# Mutating a minibinder against a GntR-type helix-turn-helix protein

An asparagine near the start of a helix was the hub of this site, meeting both a loop and a helix of the binder. It belonged to the target, an HTH gntR-type domain-containing protein from unclassified Candidatus Omnitrophota.

Target sequence: MINFSIKFQSGVPIYEQIIYAVKKAIVSEQLRPGDTFPSVRELSKDLRINPNTAQKVIAHLVREKLLIIKPGIGSVVSELKEATDLQRKEILDTEIEKLVVEAKRLLINKKEVIDAVKSHWNLDNEE

Starting 65-residue binder: SIKEIIKQLLRINAAAKSEFLIPVAAAADQEENPDAMTPQNQENYDTINAYDDITEELMELLAAQ

The binder's first helix lay along target Ala59, Arg63, Ile69 and Pro71, its loop crossed that asparagine, Asn52, and its second helix reached target Val40 and Arg41. All structures and binding changes were computed, and none was measured in a laboratory.

1. The predicted binding verdict on Val24Ile+Asp29Asn was worse than the starting design, which remained the running best. Isoleucine rested on target Ala59 as valine had, but neutral asparagine gave up the salt bridge to target Arg63. That loss was the likelier cause, though neither mutation was tested alone.

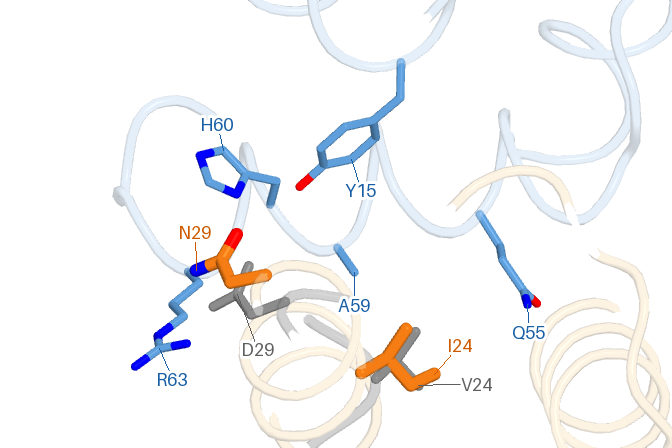
Val24Ile+Asp29Asn, with old side chains gray, new ones orange, and target residues including Ala59, His60 and Arg63 blue. Only one of the repeated predictions is pictured each time, with dashes for its possible hydrogen bonds; only those that persist from model to model count as bonds in the text.

2. Basically, Asp52Arg pushed predicted binding sharply downward. The binder's aspartate had only grazed target Ser39, yet the variant could not be placed reliably. A long, positive side chain may have been unwelcome near target Arg41.

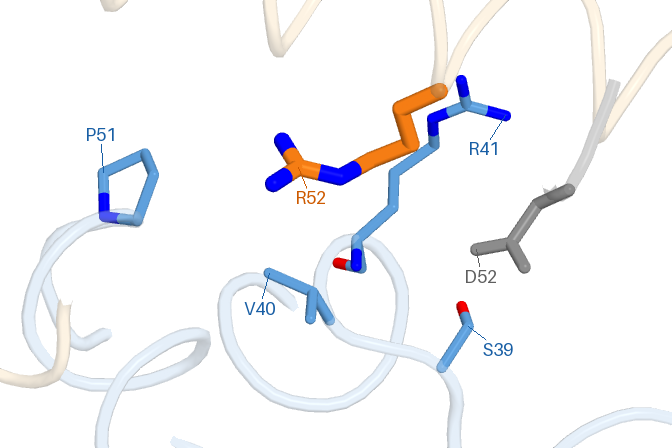
Asp52Arg overlaid on the earlier pose, with target Ser39, Val40 and Arg41.

3. Once Pro34Glu was introduced, the modelled interaction strengthened, and this variant became the running best. Proline had leaned on target Pro13 and Tyr15. Glutamate lay against target Pro13 and Ile14 and hydrogen-bonded to the Ile14 backbone. Exposed amides at the start of a helix suit a carboxylate, which may explain the gain.

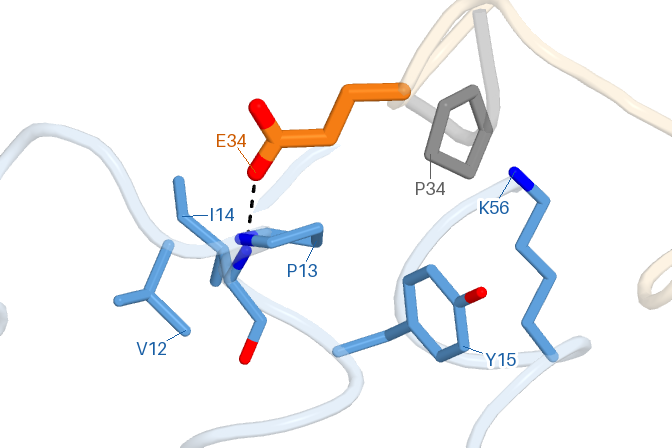
Pro34Glu beside target Pro13, Ile14, Tyr15 and Lys56.

4. The computed verdict on Asp29Ser+Met37Ile was much worse binding. Binder Asp29 had bonded to target His60 and Arg63, while binder Met37 had covered target Pro51 and Asn52. No dependable complex emerged, and losing either the charge or methionine's reach could have been responsible.

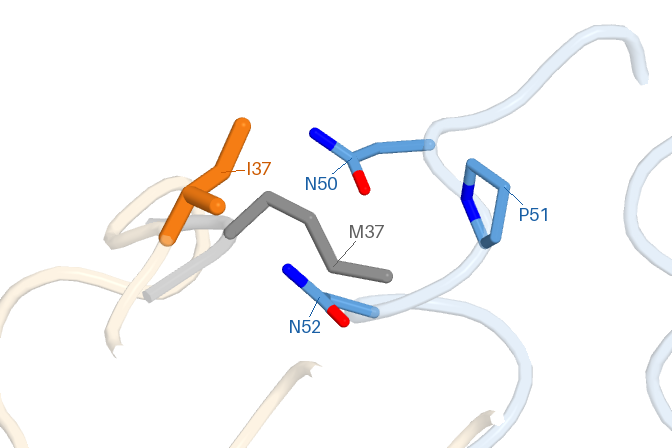
Met37Ile beside target Asn50, Pro51 and Asn52.

5. In short, Val24Ala+Ala25Phe+Asp52Asn drove expected binding far down, leaving the binder's placement uncertain. Binder Ala25 had nestled against target Ala59 and Arg63, where a phenyl ring may not fit. Trimming the neighbouring valine or neutralizing the aspartate near target Ser39 could also have contributed.

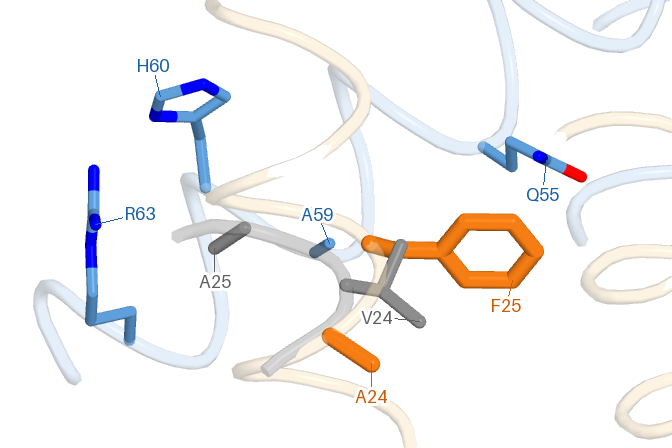
Val24Ala+Ala25Phe overlaid on the earlier pose, with target Ala59, His60 and Arg63.

6. With Leu10Tyr in place, the predicted interaction weakened greatly. Leucine had only brushed target Pro71 and Gly72, so lost contacts hardly explained why no credible arrangement remained. Perhaps the aromatic ring was too bulky beside that turn.

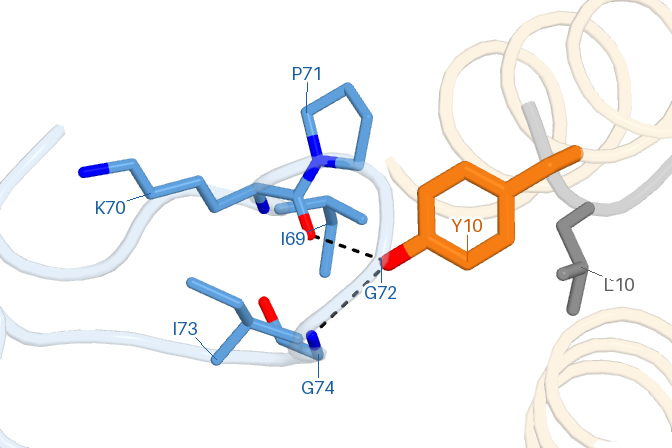
Leu10Tyr beside target Ile69, Pro71 and Gly72.

7. For Leu21Trp+Ala28Tyr, the verdict was far poorer modelled binding, without a trustworthy docking. Binder Leu21 had occupied the hydrophobic patch of target Ala59, Val62 and Ile69, and binder Ala28 had abutted target Lys56. Either large ring might have held the helix off that surface.

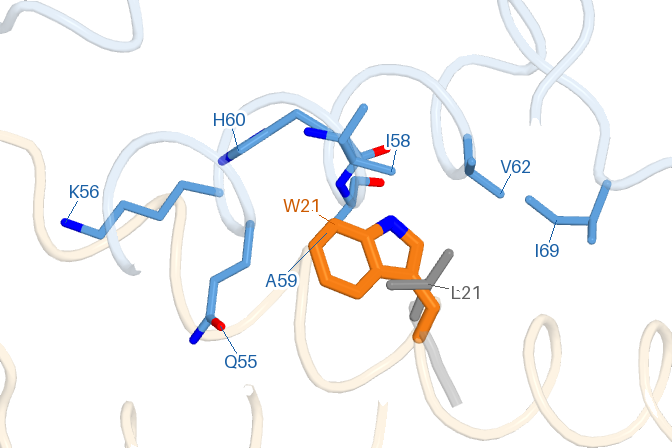
Leu21Trp overlaid on the earlier pose, with target Ala59, Val62 and Ile69.

8. Overall, Leu10Met+Met37Ile+Met59Ser pushed predicted binding downward. Binder Met10 settled against target Pro71 and Gly72, but Ile37 only skimmed target Asn50 and Asn52, and Ser59 scarcely reached target Gly72. Binder Asn41 also lost its hydrogen bond to target Asn52. The losses apparently outweighed the gains, which included a bond from binder Glu34 to the backbone of target Tyr15.

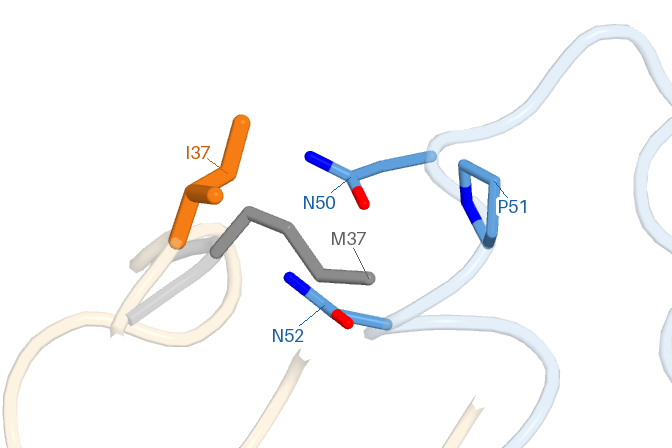
Met37Ile with target Asn50, Pro51 and Asn52.

9. Once Arg11Glu+Ala15Lys was introduced, the computed interaction strengthened, and both mutations joined Pro34Glu in the running best. Binder position 11 stayed against target Pro71, and position 15 had no lasting contact before or after, so the contacts did not explain the gain. A better charge match near target Lys70 was one possibility.

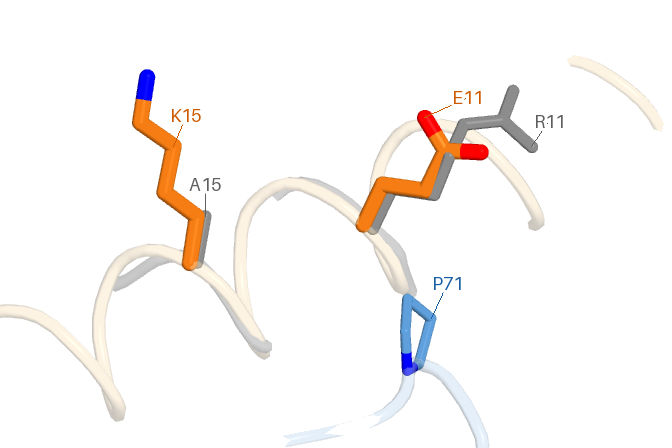
Arg11Glu+Ala15Lys with target Pro71.

10. The predicted verdict on Asp29Glu+Glu34Gln+Asp35Arg was much weaker binding, with no reliable bound structure. The original acids had engaged target Arg63, the Ile14 backbone and Thr53, respectively. Making the loop more positive near target Lys56 plausibly hurt, although lengthening the partner of target Arg63 may have mattered too.

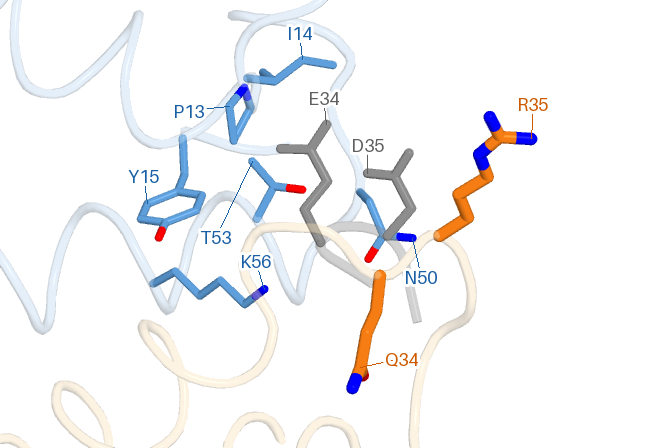
Glu34Gln+Asp35Arg overlaid on the earlier pose, with target Ile14, Thr53 and Lys56.

11. Basically, Asn33Asp moved expected binding almost nowhere and was not kept. Both side chains only grazed target Lys56, suggesting that an extra negative charge achieved little without a close partner.

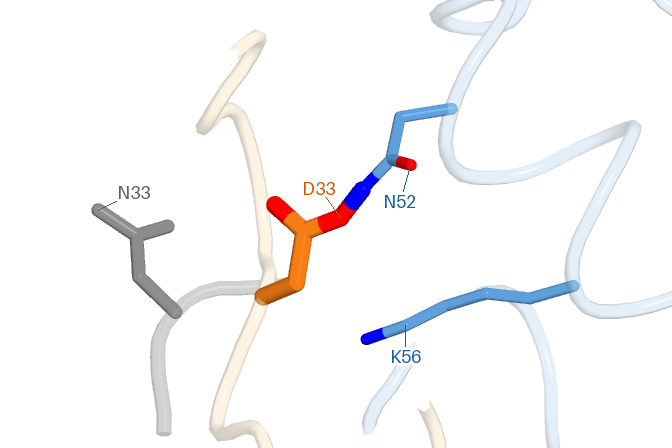
Asn33Asp beside target Asn52 and Lys56.

12. After Ala28Arg+Ala36Arg+Met59Ser went in, the modelled interaction weakened severely and the binder's position became doubtful. Binder Ala28 had touched target Lys56, and the Ala36 backbone had bonded to target Asn52. Arginines there may have brought crowding and repulsion, while serine lacked methionine's reach toward target Gly72.

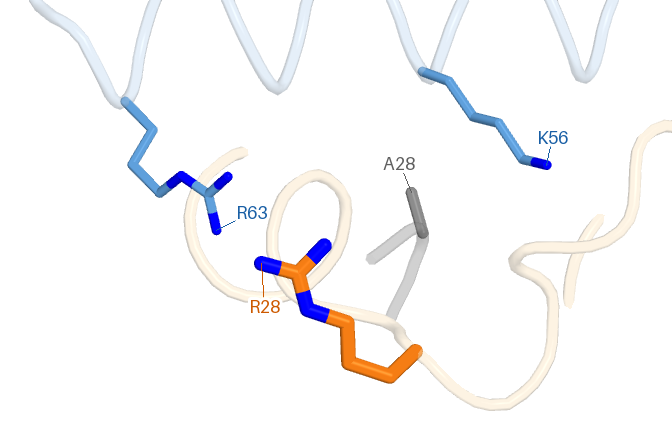
Ala28Arg overlaid on the earlier pose, with target Lys56 and Arg63.

13. The verdict on Pro23Glu+Ala36Glu+Glu43Arg was improved predicted binding, and all three entered the running best. Binder position 36 kept its backbone bond to target Asn52, while positions 23 and 43 still had no persistent target contact. Binder Leu21 gained contact with target Ile58, and binder Glu31 lost its packing against target Lys56. Removing proline may have steadied the first helix, but no variant isolated that effect.

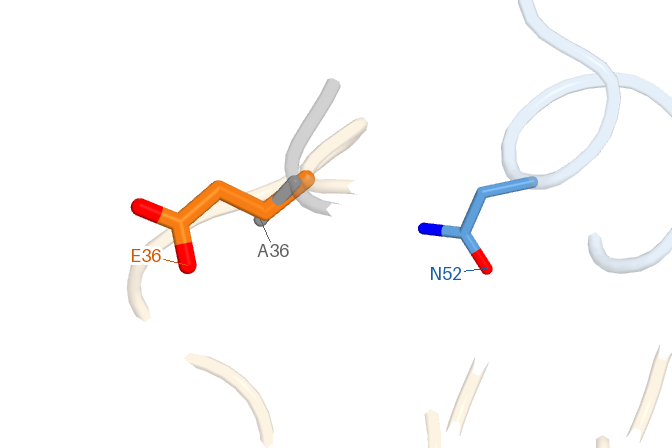
Ala36Glu beside target Asn52.

14. Together, Glu11Gln+Leu21Gln+Asp53Phe sent computed binding steeply downward, and no convincing complex formed. Besides altering the residue on target Pro71, the variant replaced the leucine on the hydrophobic patch with a polar amide and removed the acid paired with target Arg41. Either of those last changes could have been costly.

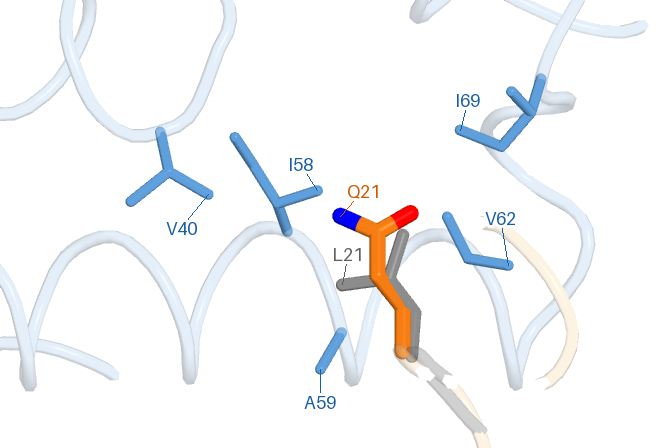
Leu21Gln overlaid on the earlier pose, with target Ile58, Ala59, Val62 and Ile69.

15. Once Leu10Phe+Glu34Thr+Tyr45Arg was introduced, the predicted interaction weakened greatly, with no dependable placement. Binder Tyr45 had covered target Val40 and Pro51, a nonpolar surface probably ill suited to arginine. Another ring at binder position 10, or replacing the glutamate resting on target Pro13 and Tyr15, may have shared the blame.

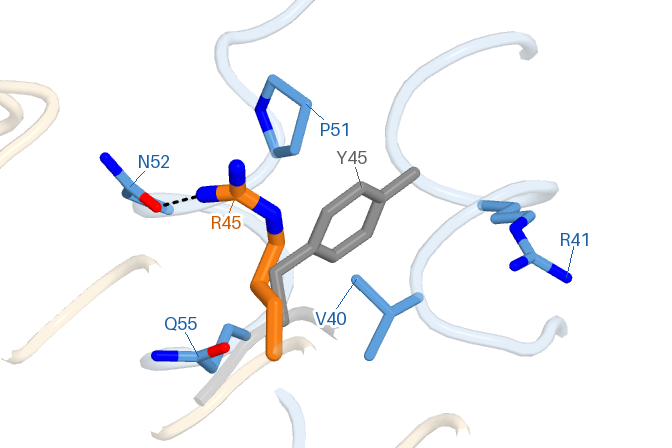
Tyr45Arg beside target Val40, Arg41 and Pro51.

16. For Ser18Met+Ala25Ser+Glu36Asp, the modelled verdict was far worse binding. The mutated positions kept their contacts, and Ser25 even added a backbone hydrogen bond to target Arg63. However, binder Glu31 lost its salt bridge to target Lys56, and binder Glu34 came away from target Pro13. A shifted loop may have underlain the drop.

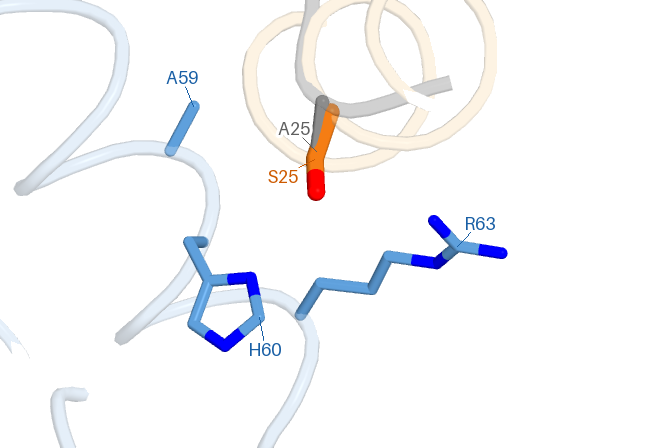
Ala25Ser beside target Ala59, His60 and Arg63.

17. In essence, Leu10Lys+Ser18Glu+Asp29Glu pushed expected binding far downward, leaving the bound arrangement unresolved. Binder Ser18 had sat against target Ile69, where burying a charge would probably be unfavorable. The new lysine near target Pro71 and the longer acid facing target Arg63 were also possible causes.

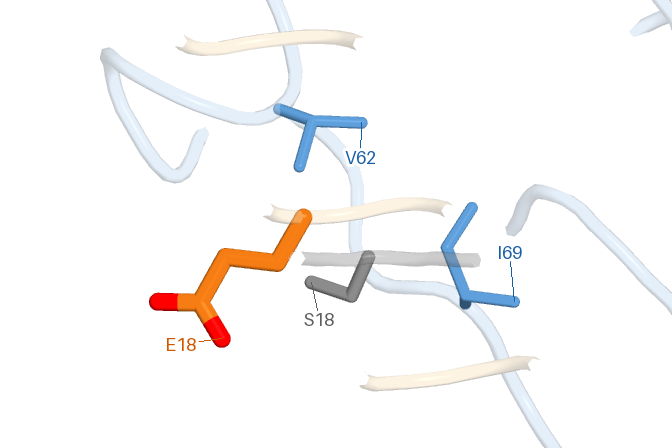
Ser18Glu overlaid on the earlier pose, with target Val62 and Ile69.

The best design overall was variant 13, carrying Arg11Glu+Ala15Lys+Pro23Glu+Pro34Glu+Ala36Glu+Glu43Arg. Its interface was confidently modelled, and its predicted binding was far better than the starting design's.

Final sequence: SIKEIIKQLLEINAKAKSEFLIEVAAAADQEENEDEMTPQNQRNYDTINAYDDITEELMELLAAQ

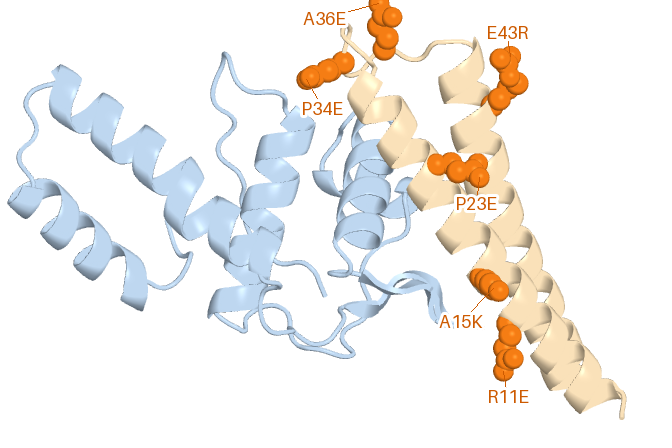
The final complex, with the target pale blue, the binder pale orange and the mutated side chains as orange spheres.

The predictions favored keeping the binder's original core: leucine at 21 on target Ile58, Ala59, Val62 and Ile69, alanines at 25 and 28, methionine at 37 over target Pro51 and Asn52, and tyrosine at 45 on target Val40 and Pro51. Around it they favored acids, with binder Asp29, Glu31 and Asp53 paired to target Arg63, Lys56 and Arg41, respectively. These preferences were inferred from contacts and combined mutations. Single mutations directly supported glutamate over proline at binder position 34, although its bond to target Ile14 did not persist in the final design, as well as aspartate over arginine at 52 and leucine over tyrosine at 10. On balance, the predictions favored an acidic loop and avoiding bulky rings on the first helix's contact face, polar replacements over hydrophobic patches, and new positive charges facing the target's basic residues.